A proline lies partway along a loop of the target, with a lysine and an asparagine just before it and a tyrosine, a glutamate and another lysine just after. The protein is the reductase component of p-hydroxyphenylacetate 3-hydroxylase from Alphaproteobacteria, and its candidate partner is a 64-residue minibinder.

The target sequence: MSFDSEKYRQALGRFATGVTIVTGLTAEDQPVGVTVNAFASVSLDPPLVLICLANDTGSLEAFTKGDRFAVNILENNQRELSESFAGPRDHKFKNQPYEKWDSDCPILPGCLVNLECTRINVMEGGDHVIVLGRVDRIERAADGQPLLYFKSAYGRLGDD

The starting binder: REFYYSFEFESPEEAVEALRRFRRSNPSFAKKVSDRLAAEKLLRAVIEYLIENGAYDLIAELLR

Co-folded model of the target and the binder:
């Protein structure tokens, strides 16, 4: 017995997530970024996280071969930023300010949390890759609310 | 800690939109000093571009 991809996507969309933009560098030191909601904490000691990237991601090599990457966990006012990094758009960093921490990987302003990571491993996952990273540096906003993703749509935390 | 800003506007309207997009994604709260500095640098770059291109009506609109 099998199920079609639409039924599968709908079922998985019931798992509410935050939204991230993962950032990195090409071999030519050019900034890249892609919107990802497939993010998980993995370990506290050592501090490990993972992200999942589709095999057809245009900037995939920056994350599978680059030494460093960053995870930028979005704040609820950053839906437009999420949309601008979601597809295969040229020049995503044109007129987009960012910081650099201990690496040249972009650290995006206004986020709820920024994580700067060292890539530890890359694993195959069917039509995606799983990138495991050790978190080297963290900054968290003093306040703010997360941008959420649920049922293939953006959302916000309620007042409860 | 190092701030990197690459501003390359192709029209006055694009410059204004870049600033407005940034402000929508970074509301004026005291989240981090770096976010405030980024906003200030972008505003300066936009204003300088608008002056160089004679777009004074757009400058007035931004300062309203």
């Amino acid at each position: 017995m099998s199920f079609d991809s639409e039924k599968y996507r709908q079922a998985l969309g019931r798992f509410a997530t935050g939204v991230t933009i993962v950032t990195g560098l090409t071999a030519e030191d050019q900034p890249v970024g892609v919107t990802v909601n497939a993010f998980a904490s993995v370990s506290l000691d050592p501090p490990l996280v993972l992200i999942c990237l589709a095999n057809d991601t245009g900037s995939l090599e920056a994350f599978t071969k680059g030494d460093r990457f960053a995870v930028n966990i979005l704040e609820n006012n950053q839906r437009e930023l999420s949309e601008s990094f979601a597809g295969p758009r040229d020049h995503k960093f044109k007129n987009q300010p960012y910081e650099k921490w201990d690496s040249d990987c972009p650290i995006l302003p206004g986020c709820l949390v920024n994580l700067e990571c060292t890539r530890i491993n890359v694993m195959e996952g069917g039509d995606h890759v799983i990138v495991l990273g050790r978190v080297d540096r963290i900054e968290r906003a003093a306040d703010g609310q997360p941008l959420l993703y649920f049922k293939s749509a953006y959302g916000r935390l309620g007042d409860d | 800690r190092e701030f990197y800003y690459s501003f390359e506007f192709e029209s006055p309207e694009e410059a204004v939109e870049a600033l407005r997009r940034f402000r929508r994604s970074n509301p004026s709260f005291a989240k981090k000093v770096s976010d405030r500095l980024a906003a200030e640098k972008l505003l300066r770059a936009v204003i300088e571009y608008l002056i160089e291109n004679g777009a004074y009506d757009l400058i007035a609109e931004l300062l309203r």

All structures and outcomes here are computed, and none is a laboratory measurement. In each round a script makes substitutions in the template, meaning the best design so far. Residues numbered up to 64 are the binder's, and all higher numbers are the target's. The first template is the starting binder, which the prediction cannot place on the target with confidence.

Round 1 tries E2Q+F7H+E10K, and the predicted effect is negative. These loop substitutions remove two acids and make an aromatic side chain more polar. Neither version has a reliable placement, so contacts cannot explain the difference.

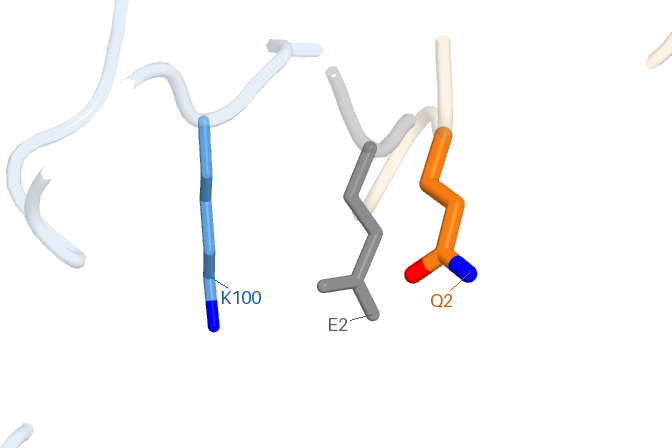
E2Q near target K100, with the old side chain gray, the new one orange and the target blue. Only one of the repeated predictions is pictured each time, with dashes for its possible hydrogen bonds; some don't hold up in repeat predictions, and the text doesn't count them.

In round 2, E2R+Y4V+F29M comes out ahead in the prediction and becomes the template. The binder now has a defined position. R2 and V4 form backbone hydrogen bonds with target K100 and Y98, much as neighboring strands do. V4 rests against both side chains, and R2 makes a salt bridge to target D104 despite lying near the positive K100. M29 finds no lasting contact. Valine favors an extended backbone and may help this pairing, but no substitution is tested alone.

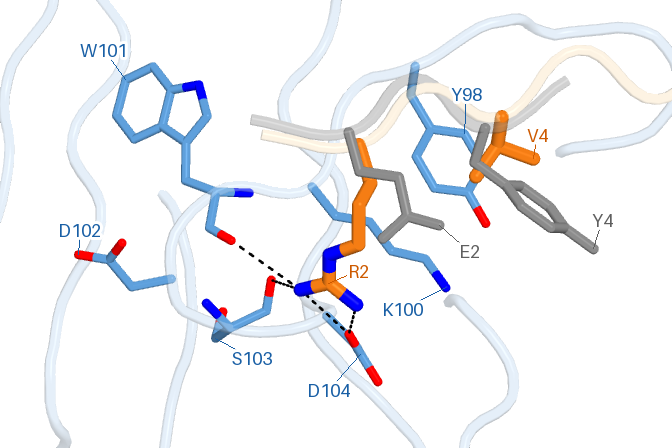
E2R and Y4V beside target Y98, K100 and D104.

Round 3 brings S6N+S28G+A38M, with a large positive predicted effect, and all three are carried forward. S6 only grazed target N95, whereas N6 pairs backbones with it and hydrogen-bonds to the backbone of F93. In the second helix, A38 reached only target P97, while M38 also covers Y98 and P109. A long, flexible nonpolar side chain plausibly suits this group of rings. Position 28 stays clear of the target, and the credit belongs to the set.

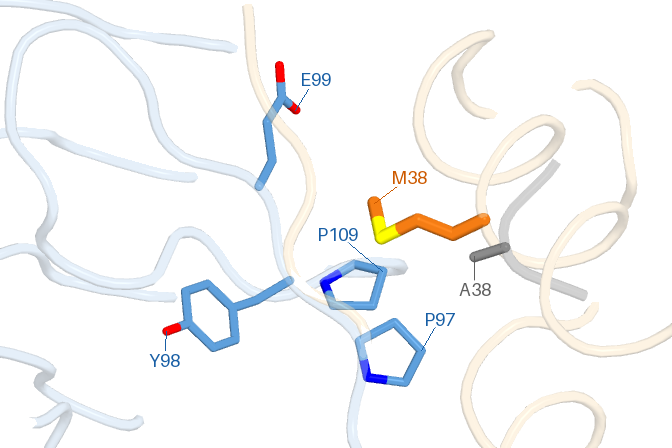
A38M with target P97, Y98, E99 and P109.

F3Y+S25N, in round 4, comes out behind in the prediction. Y3 lies against target E99 as F3 did. At the end of the first helix, N25 keeps the backbone hydrogen bond to target Q78 and adds packing and a hydrogen bond with L81, while E8 loses its packing on target K94. The contacts give no clear reason for the setback, and gaining some evidently does not guarantee progress.

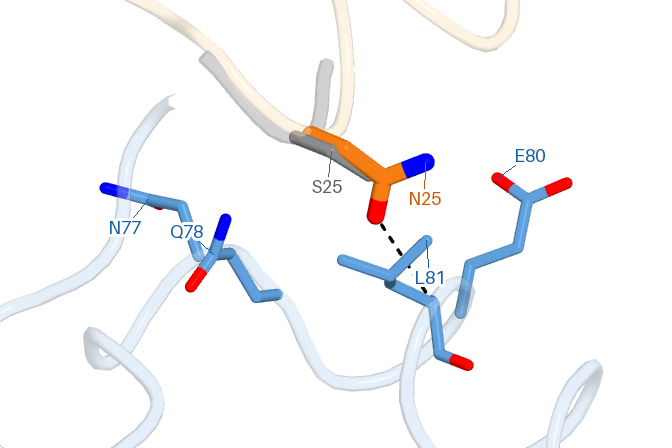
S25N among target N77, Q78, E80 and L81.

For R2Y+V4L in round 5, the predicted effect is strongly negative. The backbone pairing survives, but Y2 gives up the arginine's packing on target K100, and L4 gives up the valine's on Y98. This suggests that backbone bonds need well-fitting side chains alongside them.

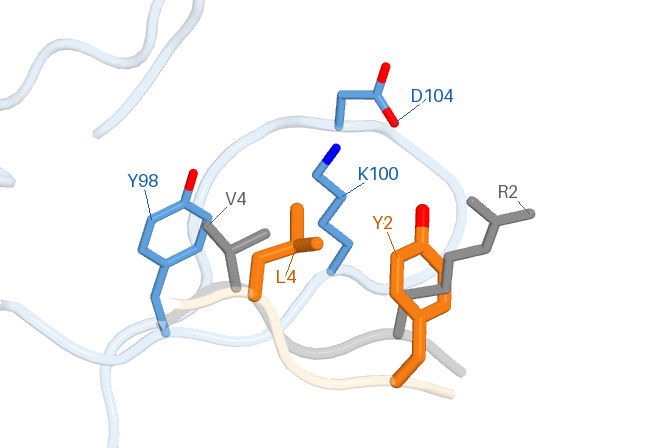
R2Y and V4L with target Y98, K100 and D104.

Round 6 tests F9M+E14S, which falls far behind in the prediction. F9 had rested on target N95, and E14, in the first helix, had formed a salt bridge with K94. Neither replacement stays in touch with the target. E8 picks up a salt bridge to K94, apparently too little to compensate for the lost ring, the lost acid or both.

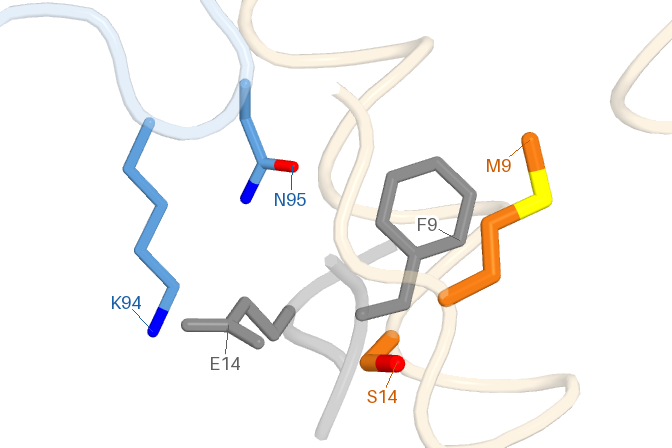
E14S and F9M beside target K94 and N95.

The predicted effect of S25G+D35Y, round 7, is negative. G25 only brushes target N77 and Q78, losing the backbone hydrogen bond to Q78. In the second helix, D35 had packed on target P109 and hydrogen-bonded to the backbone of G110, and Y35 does neither. A short carboxylate can accept a bond from a backbone NH, which a bulky ring may be poorly placed to do.

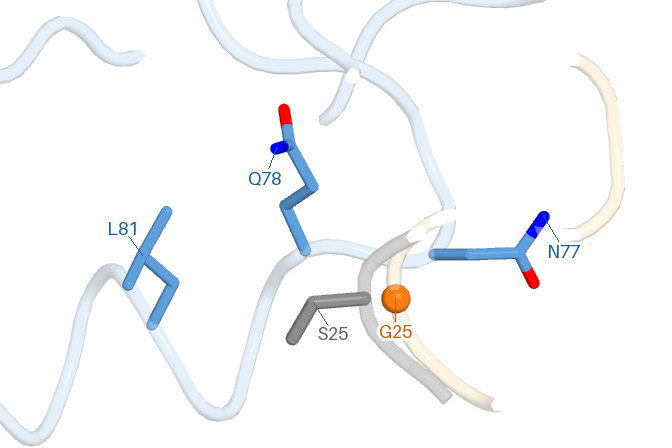
S25G near target N77, Q78 and L81.

Round 8, R2Y+F3H, also comes out behind in the prediction. This time Y2 keeps both the backbone bond and the packing with target K100, and H3 still lies on E99. E8 comes away from target K94, but the local contacts explain little. The milder penalty than in round 5 hints that V4L mattered there, although R2Y has a different partner in each case.

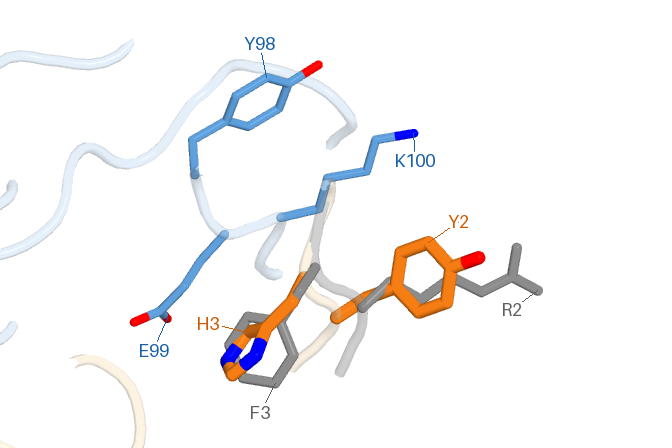
R2Y and F3H along target Y98, E99 and K100.

With R1T+F9D+D35W, round 9 has a large negative predicted effect. R1's salt bridge to target E99 gives way to T1 packing on W101. D9 leaves target N95 and merely skims K94, while W35 keeps P109 but loses the bond to G110. The whole binder shifts, and N6 loses its hydrogen bonds to target F93 and N95, so the damage extends beyond the substituted positions.

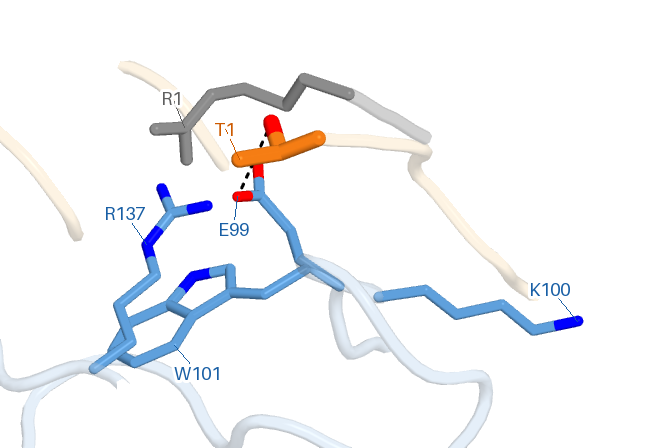
R1T with target E99, K100, W101 and R137.

In round 10 the prediction puts R2W+Y5H+N26H far behind. W2 keeps the backbone bond to target K100 without packing on it, and H5 loses the tyrosine's contact with P97. H26 holds the asparagine's contacts with target P109 and G110 and even extends them. N6 and E8 loosen as well, so a weakened N-terminal segment is a reasonable explanation.

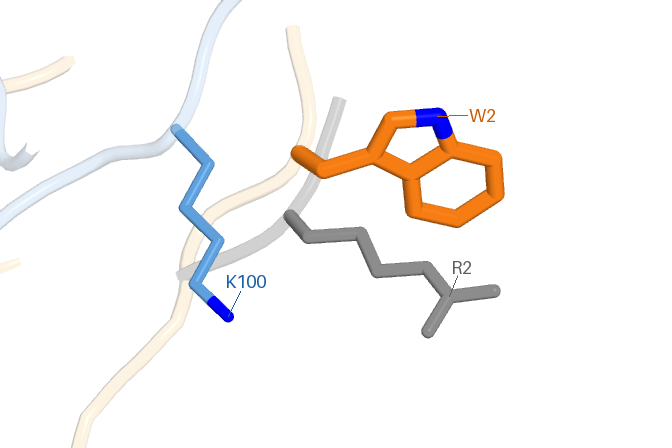
R2W beside target K100.

Round 11 introduces E10A+R21N+F22W, and the predicted effect is sharply negative. The binder can no longer be placed reliably. In the template, E10 and R21 form salt bridges with target K94 and E80, and F22, in the first helix, packs on P97 and P109. Lost charge pairing, an oversized ring at the prolines or both could be responsible.

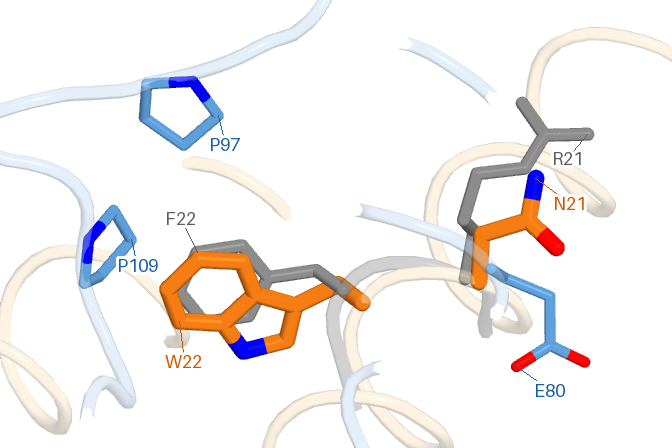
F22W and R21N with target E80, P97 and P109.

N6P+E17R+R36Q, round 12, comes out about level in the prediction, and the template stays. P6 loses the bond to target F93 but packs on Q96 and keeps the backbone bond with N95, presumably through its carbonyl, since proline has no NH. R17 ends an unfavorable approach of E17 to target E80, yet R21 loses its salt bridge to that acid. Position 36 remains out of contact. Gains and losses may simply cancel.

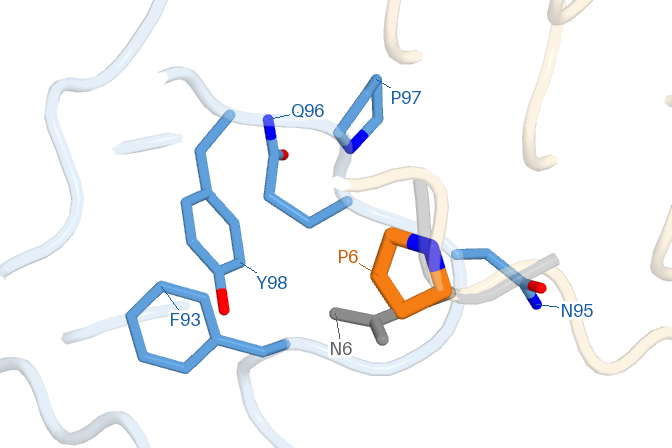
N6P with target F93, N95, Q96 and P97.

Round 13 tries F7S+E8A+E10G, which lands far behind in the prediction. Position 7 touches the target only lightly with either side chain. A8 keeps the backbone bond to target N95 but loses the packing on K94, and G10 loses the salt bridge to that lysine. Removing acids around K94 is a likely cost, and glycine may also make the loop too mobile.

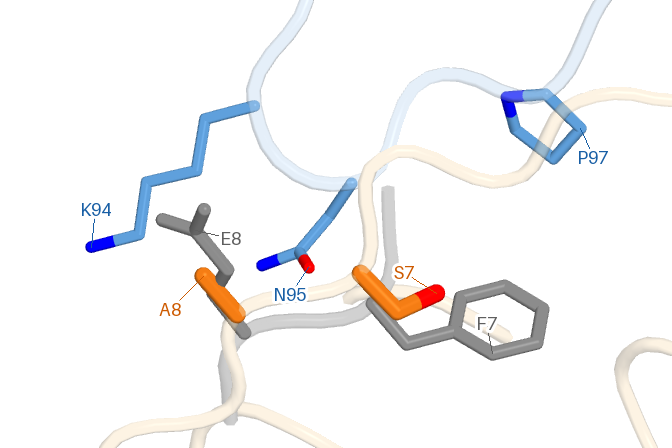
E8A and F7S near target K94, N95 and P97.

A large negative predicted effect follows N6D+F22W+N26D in round 14. Again no trustworthy placement emerges. N6 and N26 had hydrogen-bonded to the backbone of target F93 and G110, and aspartate cannot donate a side-chain hydrogen bond as asparagine can. F22W, at the target's prolines, is shared with round 11, which makes it a suspect without isolating it.

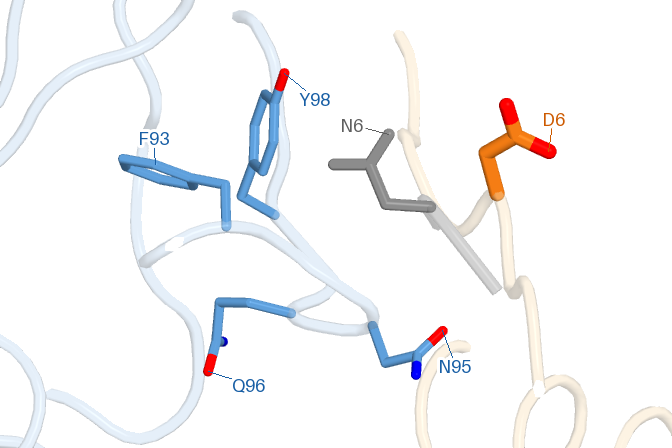
N6D beside target F93, N95, Q96 and Y98.

In round 15, V4W+N6Y+F22V comes out far behind in the prediction. W4 preserves the valine's contacts with target Y98 and K100, and Y6 keeps N95 but loses F93. V22 reaches target P97 but no longer P109, and N26 loses its bond to G110. Since round 12 tolerated losing the F93 bond, the smaller side chain at 22 may matter more, though bulk at 4 and 6 could contribute.

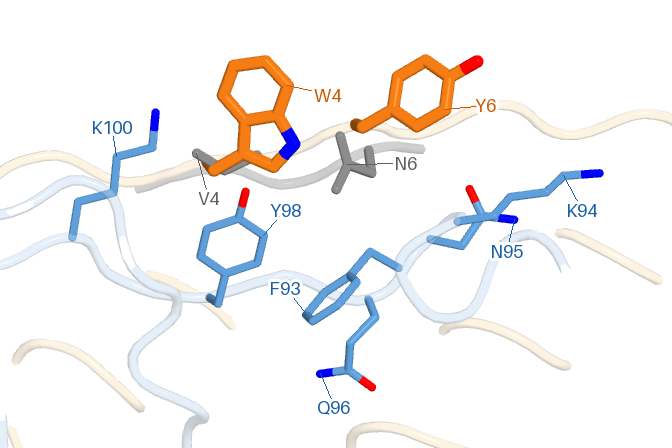
V4W and N6Y along target F93, N95, Y98 and K100.

Round 16 tests K32R+L42M, and the predicted effect is positive, so both enter the template. In the loop before the second helix, K32 had hydrogen-bonded to target N114 and packed on E139. R32 keeps N114, forms a salt bridge with E139 and bonds to the backbone of C111, as its broad guanidinium group allows. In the helix itself, L42 made no lasting contact, whereas M42 reaches target N95 and P97. Either substitution, or both, could account for the gain.

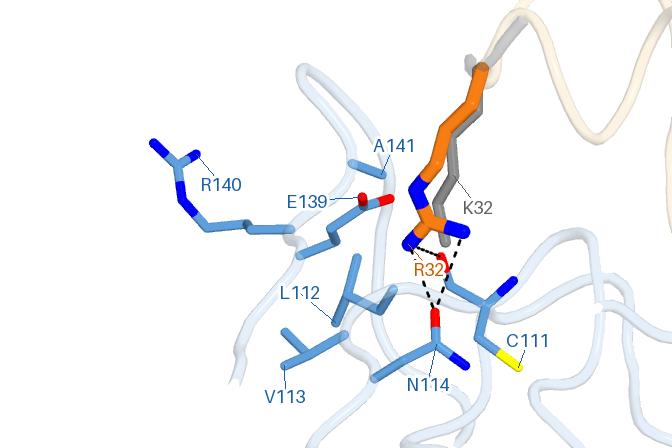
K32R with target C111, N114 and E139.

For round 17, A18S+M38L comes out behind in the prediction. A18, in the first helix, packed on target N95, which S18 scarcely reaches. L38 keeps target Y98 and P109 but loses P97 and E99, and N6 loses its hydrogen bonds. Branched leucine may lack methionine's reach here, though the added hydroxyl at 18 could share the blame.

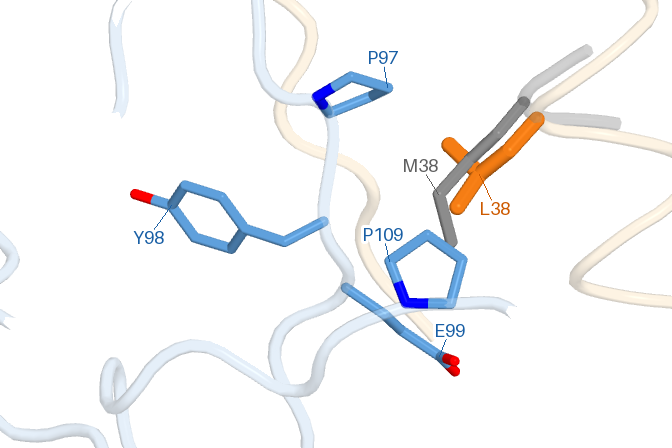
M38L with target P97, Y98, E99 and P109.

The predicted effect of E8N+S34N in round 18 is roughly neutral, leaving the template unchanged. N8 packs on target K94 and keeps the backbone bond to N95, and N34 hydrogen-bonds to E99 as S34 did. Elsewhere K31 gains a salt bridge to target D143 while R32 loses N114. Position 8 thus seems to need no charge while E10 and E14 remain.

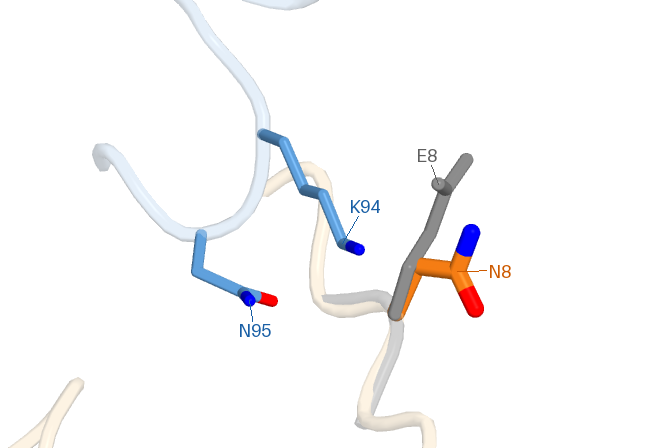
E8N beside target K94 and N95.

Round 19 applies F3Y+S25N+D35V, and the design drops far behind in the prediction. It has no dependable placement, so the contacts of F3, S25 and D35 with target E99, Q78, P109 and G110 cannot be followed. The first two substitutions cost less in round 4, which points to D35V and its inability to form a side-chain hydrogen bond, although the template has changed since then.

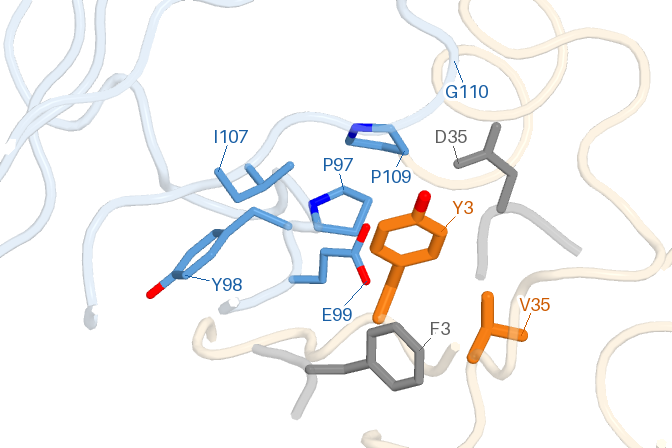
F3Y and D35V with target P97, E99, P109 and G110.

The best design is the one from round 16, carrying E2R+Y4V+S6N+S28G+F29M+K32R+A38M+L42M. It comes out far ahead of the start in the prediction, with a confidently modelled interface.

Its sequence: RRFVYNFEFESPEEAVEALRRFRRSNPGMAKRVSDRLMAEKMLRAVIEYLIENGAYDLIAELLR

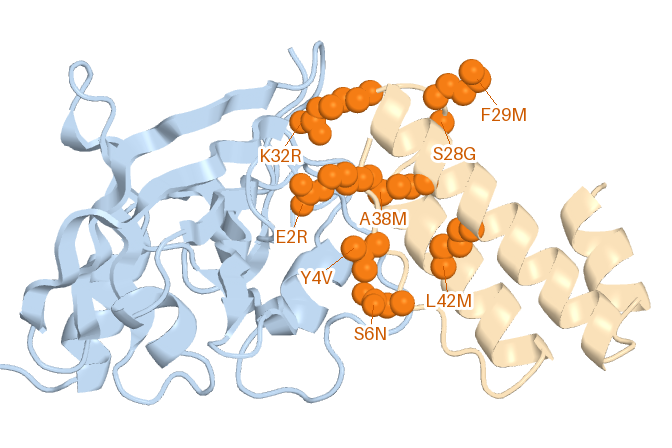
The whole final complex, with the target pale blue, the binder pale orange and side chains that differ from the start as orange spheres.

What the predictions favor against this target is an extended binder segment pairing with the backbone of target N95, Y98 and K100, with arginine at binder position 2, compact valine at 4 and asparagine, or possibly proline, at 6. They also favor nonpolar cover for target P97 and P109, supplied by F22 and M38, with Y5 and M42 joining at P97 and F9 and A18 at neighboring N95.

Around that center, the favored polar groups complement the target: E10 and E14 face K94, R1 faces E99, R21 and R24 face E80, R32 faces E139, and N26 and D35 bond to the backbone of G110. Positions 8 and 34 appear to accept asparagine.

The predictions argue against resizing F22, putting aromatic rings at 2 or aromatic or nonpolar side chains at 35, replacing F9, and stripping the acids from around target K94. Because substitutions always came in groups, each of these preferences is an inference, and whether any of the designs really binds remains unknown.